# A minibinder against a VOC family protein

Our target is a VOC family protein from Jeotgalicoccus, possibly a single domain of it.

Target sequence: MFKKLQSVMVYVEDVEAAKEFWTKKFDFVVKETIELPEDFKGYDLAPNDYAETSMTLFSKDFIRKYSPEVSLETPSLMFEVENIETLYEESKNKGVEVGELVEIPGTKTFNFQDGQGNYFAVGEPVE

Starting binder, 69 residues: GGGRRLTPEEKKNMLKAFFDELKRYDDPEIRAEKVREFNEELDRLEAEGRITERLLKLLKMLSEMMAAQ

Predicted complex (target, then binder):
């Protein structure tokens, strides 16, 4: 019986740069550092200390070497956020590449890039 | 837990030993056995406070992914 989505794996070319991006631009916290052979590292990230679902970063090079049949494609992810207008302006001021902030039925949303070719969405529910 | 946490070097060495052992075998049944043995060691380490429950879950996920080859 399924209980929850525990983690989503995101594979990146530069895992240290990705960790810095999420922690410095969006205040994600590092919940765990995974020490891997050959000085590879993985990072388990979450938006805050009490989030139940995490995002686990692994190096594409590590996966190519140790699990070459695994798909390296990043799934389409949407994060729920609060104060999205403030987040949007702060993201721009921090140099994050963002799309337009738009409203669709039930949600304000924008997309952003992580600097490694991956796109992500954020959304805030509205009335 | 009651014990001291594994150091980063100890965690790295544990994983390297497991990866090296796993790659010695092509038989899926033997590979599954090696994963079970590793996961049992992870359970023991967590129960002794040597690794966190979060790390336990992440390493089990990783070991299962590695065995699926």
């Amino acid at each position: 019986m399924f209980k929850k989505l525990q983690s989503v794996m995101v594979y990146v070319e530069d895992v240290e740069a990705a960790k810095e991006f999420w922690t410095k631009k969006f205040d994600f916290v590092v919940k765990e550092t995974i020490e891997l052979p050959e000085d590879f590292k993985g990072y388990d990230l979450a938006p805050n200390d009490y989030a139940e679902t995490s995002m686990t970063l692994f190096s594409k090079d590590f996966i190519r070497k140790y699990s070459p049949e695994v798909s390296l494609e990043t799934p389409s992810l949407m994060f729920e956020v609060e104060n999205i207008e403030t987040l949007y302006e702060e993201s721009k001021n921090k140099g994050v590449e963002v799309g337009e902030l738009v409203e669709i039925p039930g949600t304000k949303t924008f997309n952003f890039q992580d600097g490694q070719g991956n796109y992500f969405a954020v959304g805030e529910p509205v009335e | 837990g009651g014990g001291r946490r594994l150091t980063p070097e100890e965690k790295k060495n544990m994983l390297k030993a497991f990866f090296d052992e796993l790659k010695r075998y092509d038989d899926p049944e033997i590979r599954a056995e090696k994963v079970r043995e590793f996961n049992e060691e992870l359970d023991r380490l967590e129960a002794e406070g040597r690794i966190t429950e979060r790390l336990l879950k992440l390493l089990k996920m990783l070991s299962e992914m590695m065995a699926a080859q």

The site includes a strand stretch from K31 to P37, neighboring strand residues such as M9 and D44, and a helix carrying F62 and Y66. The binder meets it mainly with helices 1 and 3. Every structure here is modeled, so take each effect on binding as a prediction, never a measurement. Mutations always refer to the binder, and each candidate is built on the running best and compared with it.

## Helix 3 and the start of helix 1

We begin with R54S/L55T. Both original residues lie against target E32, and R54 also forms a salt bridge with target D44, despite the like charge of target K31 nearby. So here's the deal with this variant: it is predicted to bind worse. No reliable pose emerges. Losing the bridge may matter, but we cannot separate the two mutations.

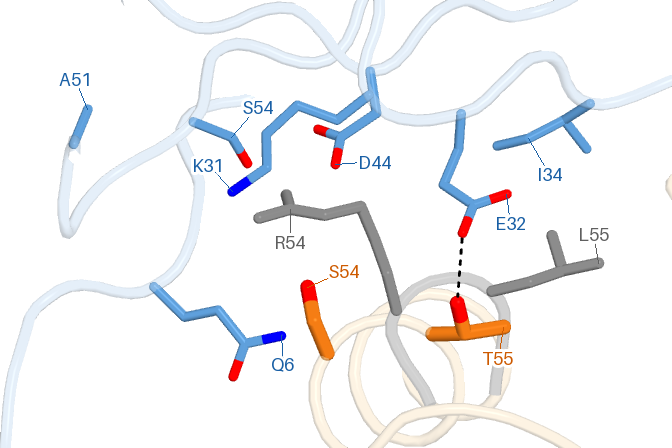
R54S/L55T near target K31, E32 and D44, with old side chains gray, new ones orange and target residues blue. Throughout, dashed lines are the polar contacts of just the one model drawn; the description keeps to bonds found in a majority of the models.

Next, A68K replaces an alanine that just grazes target E69. In summary, the predicted change is neutral. The lysine only brushes target S67 and E69, probably too peripheral for its charge to help.

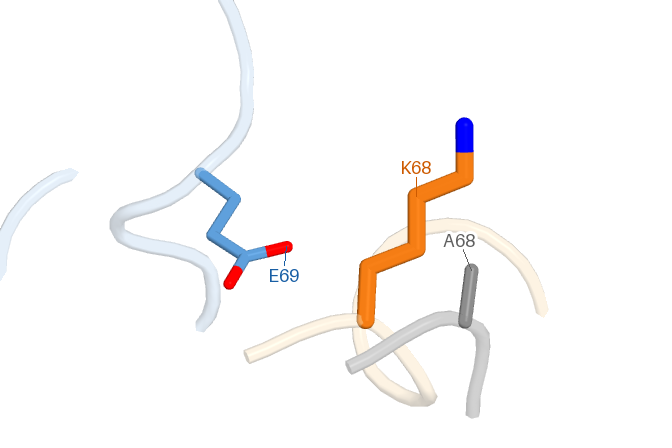
A68K beside target E69.

P8G removes a proline resting on target E35. The modeled result: essentially no change in binding. Glycine hardly reaches that glutamate, suggesting the proline's contact is worth little.

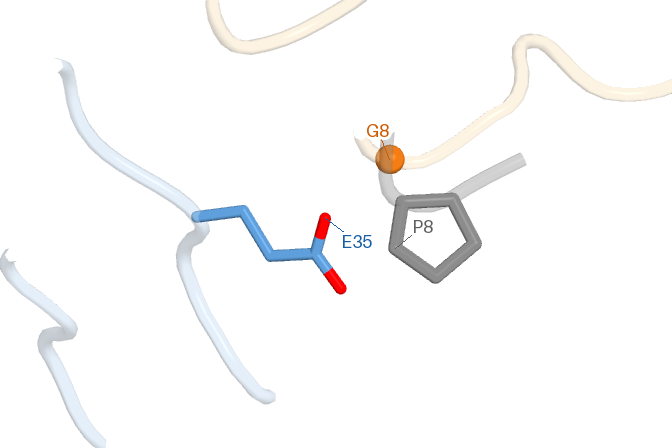
P8G beside target E35.

## Both helices along the target's strands

Consider K12F/L58S. K12 touches target L36 and pairs with target D39, while L58 sits against target E32, I34 and D44. Once these mutations are introduced, the predicted interaction weakens sharply. There is no trustworthy pose to inspect; serine may leave a gap, or phenylalanine may fit badly.

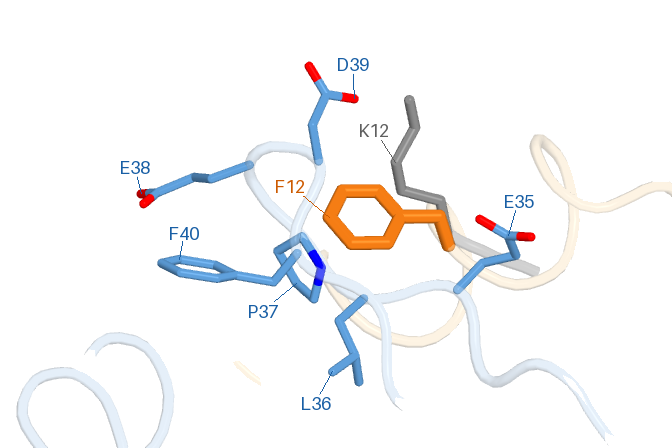
K12F, laid onto the earlier design's pose, near target L36, P37 and D39.

K11Q removes the charge from a side chain lying against target E35. Bottom line: improved predicted binding, so this becomes the running best. Glutamine keeps that contact, binder M66 reaches target S67, and binder L62 meets target F58. That last contact also appeared in both neutral candidates, so the contacts don't clearly explain the gain.

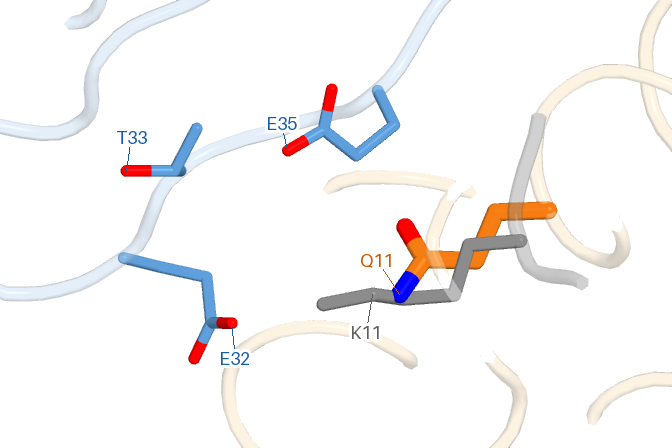
K11Q near target E32, T33 and E35.

R54E reverses the charge of the arginine that bridges to target D44. Modeled affinity falls steeply relative to the running best. The glutamate has no bridge and scarcely meets target E32. This mutation stands alone, so position 54 clearly matters to the prediction, most likely because an acid now faces acids.

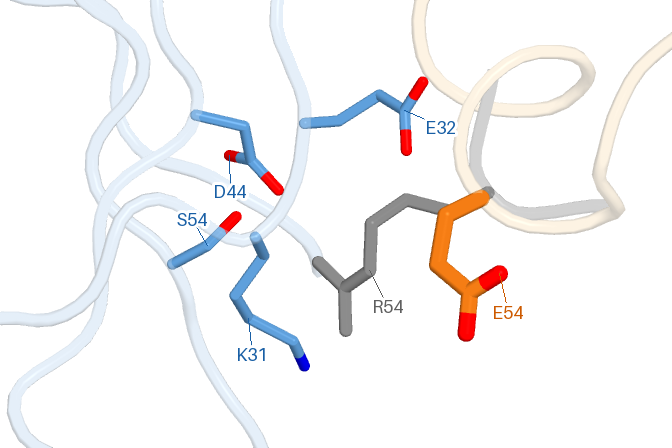
R54E among target K31, E32, D44 and S54.

Now take F19Y/R54W/L55Q. F19 nestles against target P37, F62 and Y66, while R54 and L55 cover target E32. Here's how it comes out: the variant is expected to bind far worse. Its placement is uncertain. Tryptophan cannot make arginine's salt bridge, though either companion mutation could contribute.

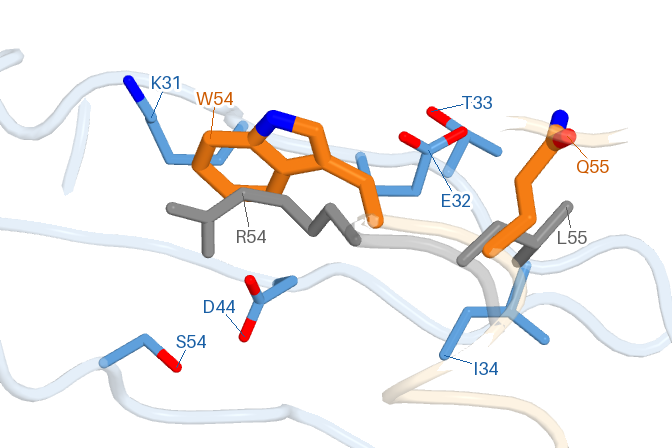
R54W/L55Q, laid onto the earlier design's pose, near target E32, I34 and D44.

Q11Y/L58H puts rings in place of the glutamine on target E35 and the leucine on target E32, I34 and D44. The summary is a large predicted setback. Without a dependable pose, crowding at either position is only a guess.

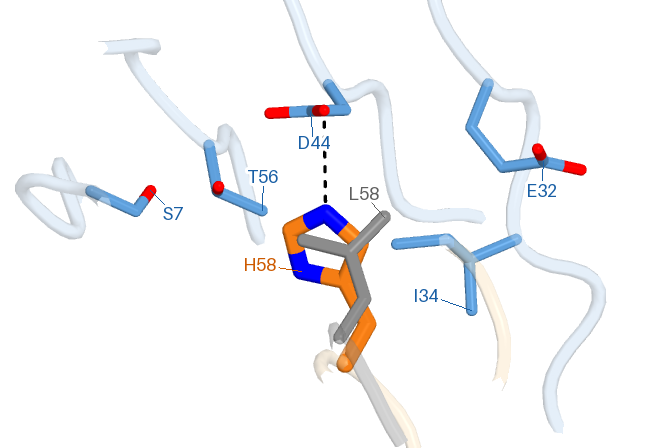
L58H near target E32, I34 and D44.

In L15M/K57D, the leucine starts against target L36 and P37, and the lysine only skims target Q6. Our prediction: about the same binding. Methionine preserves leucine's hydrophobic contacts and aspartate remains at the margin, which may be why little changes.

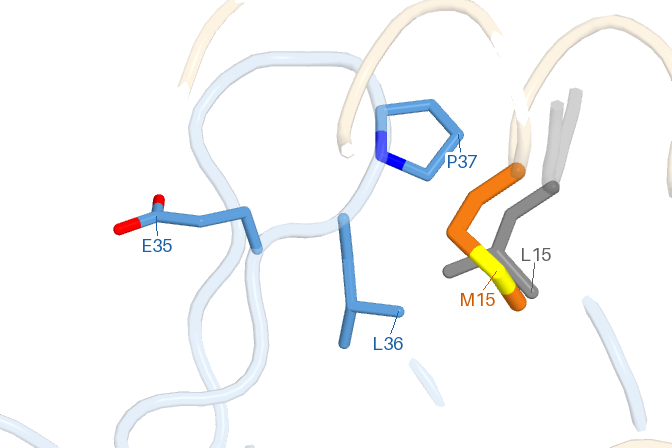
L15M beside target E35, L36 and P37.

## Along helix 3

L58N makes the leucine over target E32, I34 and D44 polar. With it in place, the modeled interaction persists much as before. Asparagine loses target E32, but keeps I34 and hydrogen-bonds to D44. At roughly leucine's size, it plausibly trades some packing for a polar bond.

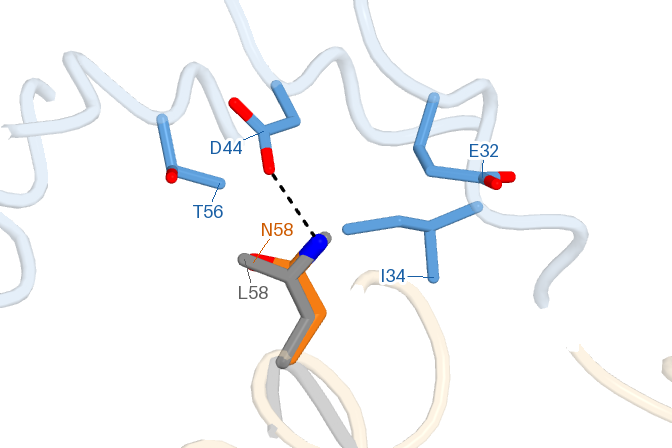
L58N among target E32, I34, D44 and T56.

L55T/K57N/M66Y changes residues that touch target E32, faintly reach target Q6, and lie on target Y66 and S67, respectively. The bottom line is much poorer predicted binding. No convincing pose results. L55T has now appeared in two unfavorable candidates, but never alone.

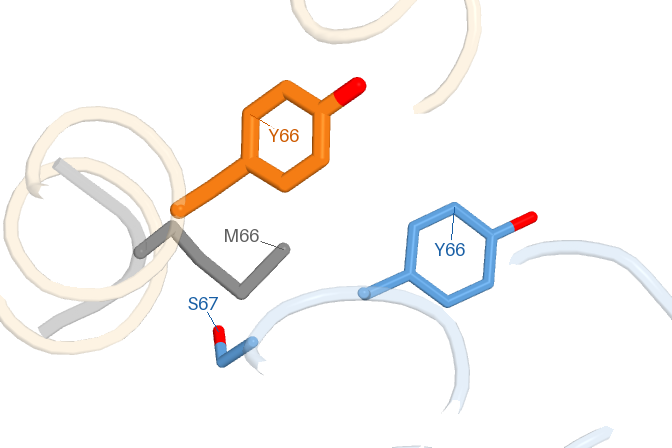
M66Y near target Y66 and S67.

L58W greatly enlarges the residue facing target E32, I34 and D44. Computed affinity decreases relative to the running best. Tryptophan hydrogen-bonds to target D44 and spreads onto S7, M9, T56 and F58, yet binder L62 loses target F58 and binder M66 loses target S67. The bulky ring may unseat the rest of the helix, so more contact at one position need not help.

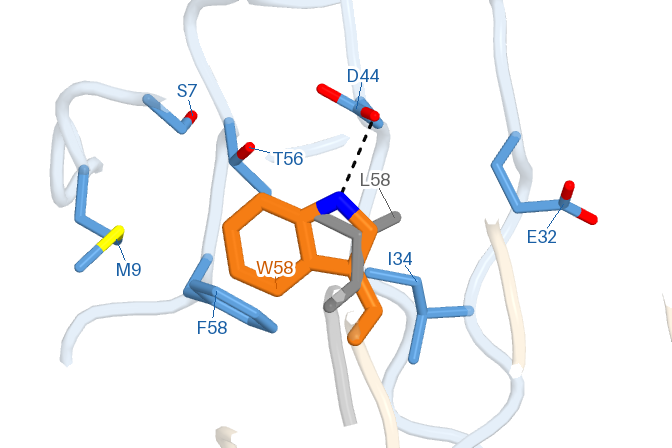
L58W among target S7, M9, I34, D44, T56 and F58.

Then comes L55R/M66I/Q69A. L55 rests on target E32, M66 on target Y66 and S67, and Q69 on target E69 and V70. This variant is predicted to bind worse. The arginine gains a salt bridge to target E32 and a hydrogen bond to target T33's backbone; isoleucine touches target F62 and Y66, and alanine target S67. Meanwhile, binder L15 loses target L36 and binder M65 trades target V70 for M9 and Y11. Perhaps that rearrangement outweighs the new bonds.

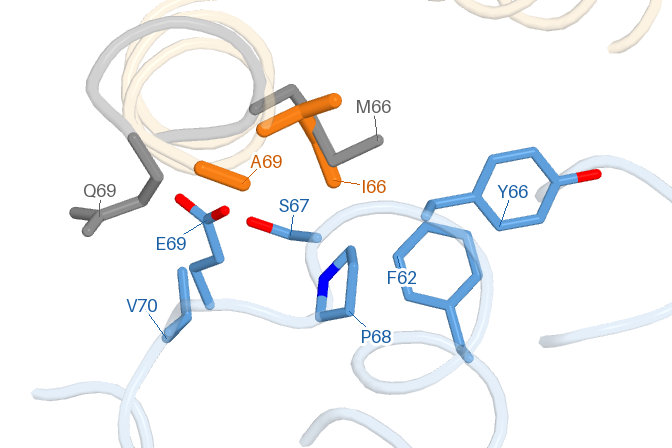
M66I/Q69A near target F62, Y66, S67, E69 and V70.

R54N/K57Q neutralizes the arginine paired with target D44 and the lysine at the edge of target Q6. In short, a predicted setback. Glutamine stays marginal, while asparagine hydrogen-bonds to target D44 but no longer lies against K31 or E32. It apparently cannot replace arginine's charge and reach.

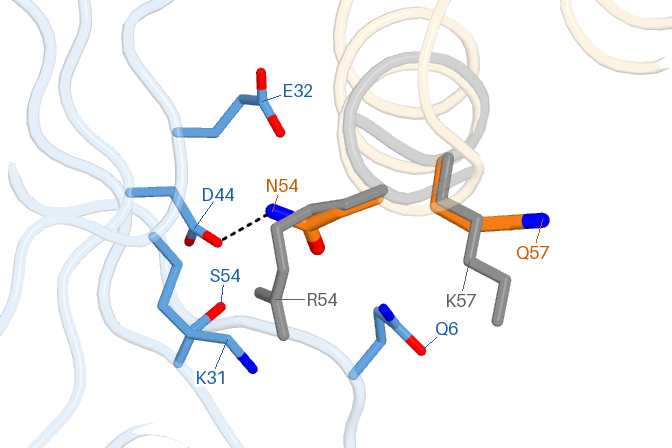
R54N/K57Q near target Q6, K31, E32 and D44.

## Helix 1 and its neighbors on helix 3

Look now at L15M/F19I/K23M. L15 touches target L36 and P37, F19 touches target P37, F62 and Y66, and K23 has no lasting target contact. The prediction: a better binder, and all three mutations carry forward. M15 keeps target L36, I19 retains phenylalanine's partners, and M23 reaches target Y66. Extending hydrophobic cover over that ring is a plausible benefit, though no mutation is isolated.

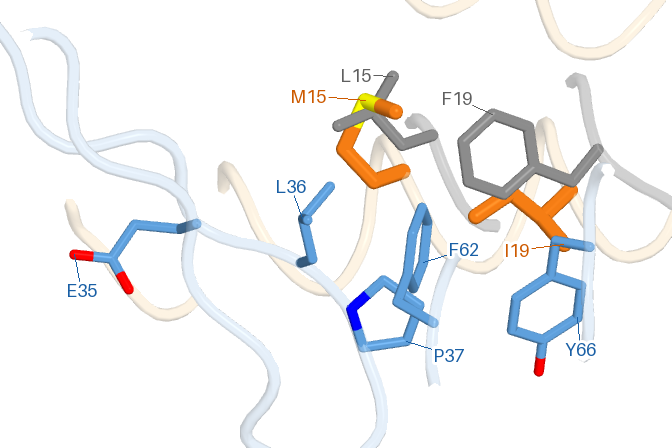
L15M/F19I near target L36, P37, F62 and Y66.

Q11F/R54H/L62R alters the glutamine on target E35, the arginine bridging to target D44, and the leucine against target F58 and F62. Once these go in, the modeled interaction weakens greatly. The pose is unreliable, but losing the bridge and pushing a charge into an aromatic patch could both be costly.

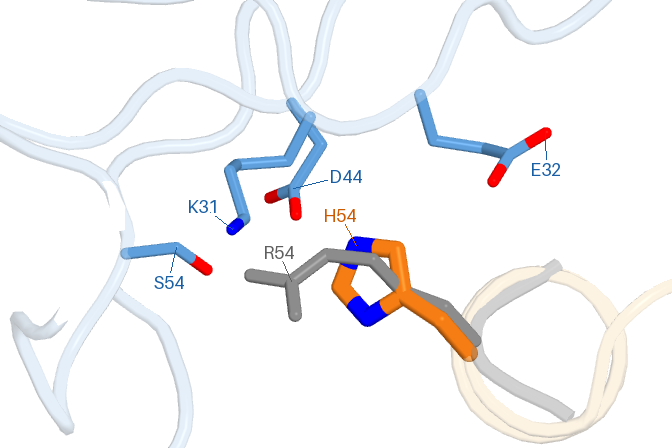
R54H, laid onto the earlier design's pose, near target K31, E32 and D44.

In K12I/K57R, K12 currently touches target E35 and pairs with target D39, while K57 hardly reaches target Q6. Bottom line: improved predicted binding, and a new running best. Isoleucine gives up the salt bridge but lies across target E35, L36 and P37, and arginine settles against target Q6. Together, these closer fits may outweigh the lost charge pair.

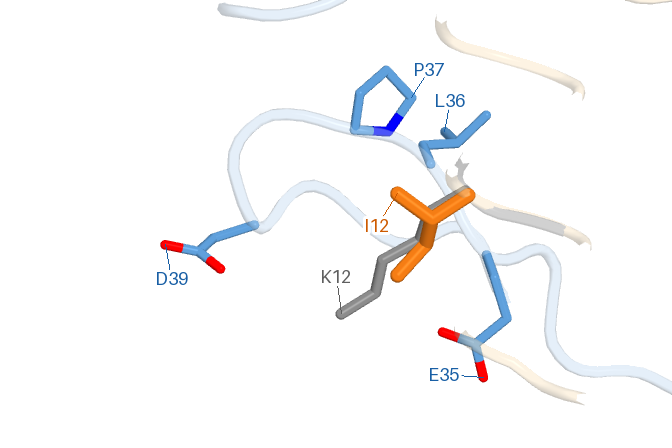
K12I beside target E35, L36, P37 and D39.

P8N/I12Y/M15T replaces the proline on target E35, the isoleucine across target E35, L36 and P37, and the methionine on target L36. Expected affinity drops far below the running best. Asparagine keeps target E35, tyrosine keeps only L36 and P37, and threonine touches L36 while hydrogen-bonding to E35's backbone. This stretch may prefer aliphatic side chains, but the contacts alone don't explain so large a loss.

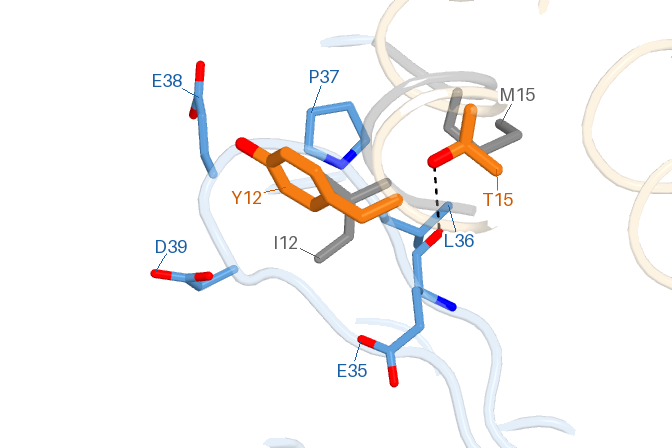
I12Y/M15T near target E35, L36 and P37.

## What this target wants

The best design overall carries K11Q/K12I/L15M/F19I/K23M/K57R. It has a confidently modeled interface and is predicted to bind far better than the start.

Final binder: GGGRRLTPEEQINMMKAFIDELMRYDDPEIRAEKVREFNEELDRLEAEGRITERLLRLLKMLSEMMAAQ

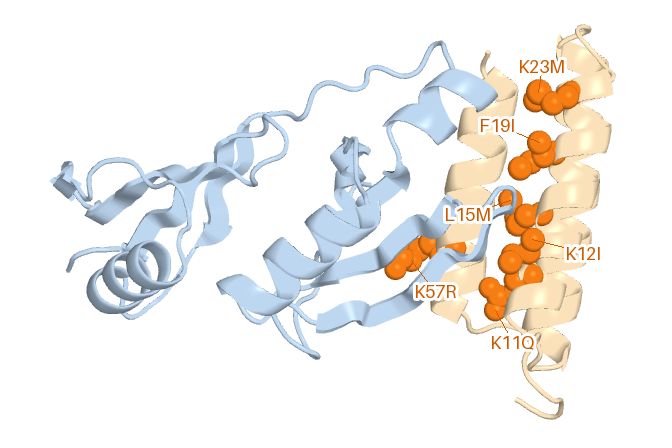
The final complex, with the target pale blue, the binder pale orange and side chains that differ from the start as orange spheres.

On helix 1, the predictions favor aliphatic or methionine side chains at 12, 15, 19 and 23, covering target L36, P37, F62 and Y66, although these choices arrived in groups. At 11 they prefer glutamine to lysine.

On helix 3, they favor arginine at 54, paired with target D44; every candidate replacing it fared worse. Position 58 suits a medium-sized residue, either leucine or asparagine. The best design also keeps L55 against target E32 and I34, R57 against target Q6, and hydrophobic M61, L62, M65 and M66 over the patch from target M9 to Y66. Peripheral positions 8 and 68 tolerated their single mutations.

The predictions argue against an acid at 54 and tryptophan at 58. More tentatively, they discourage aromatic rings at 11 and 12 and a charge at 62, which were only tried alongside other mutations.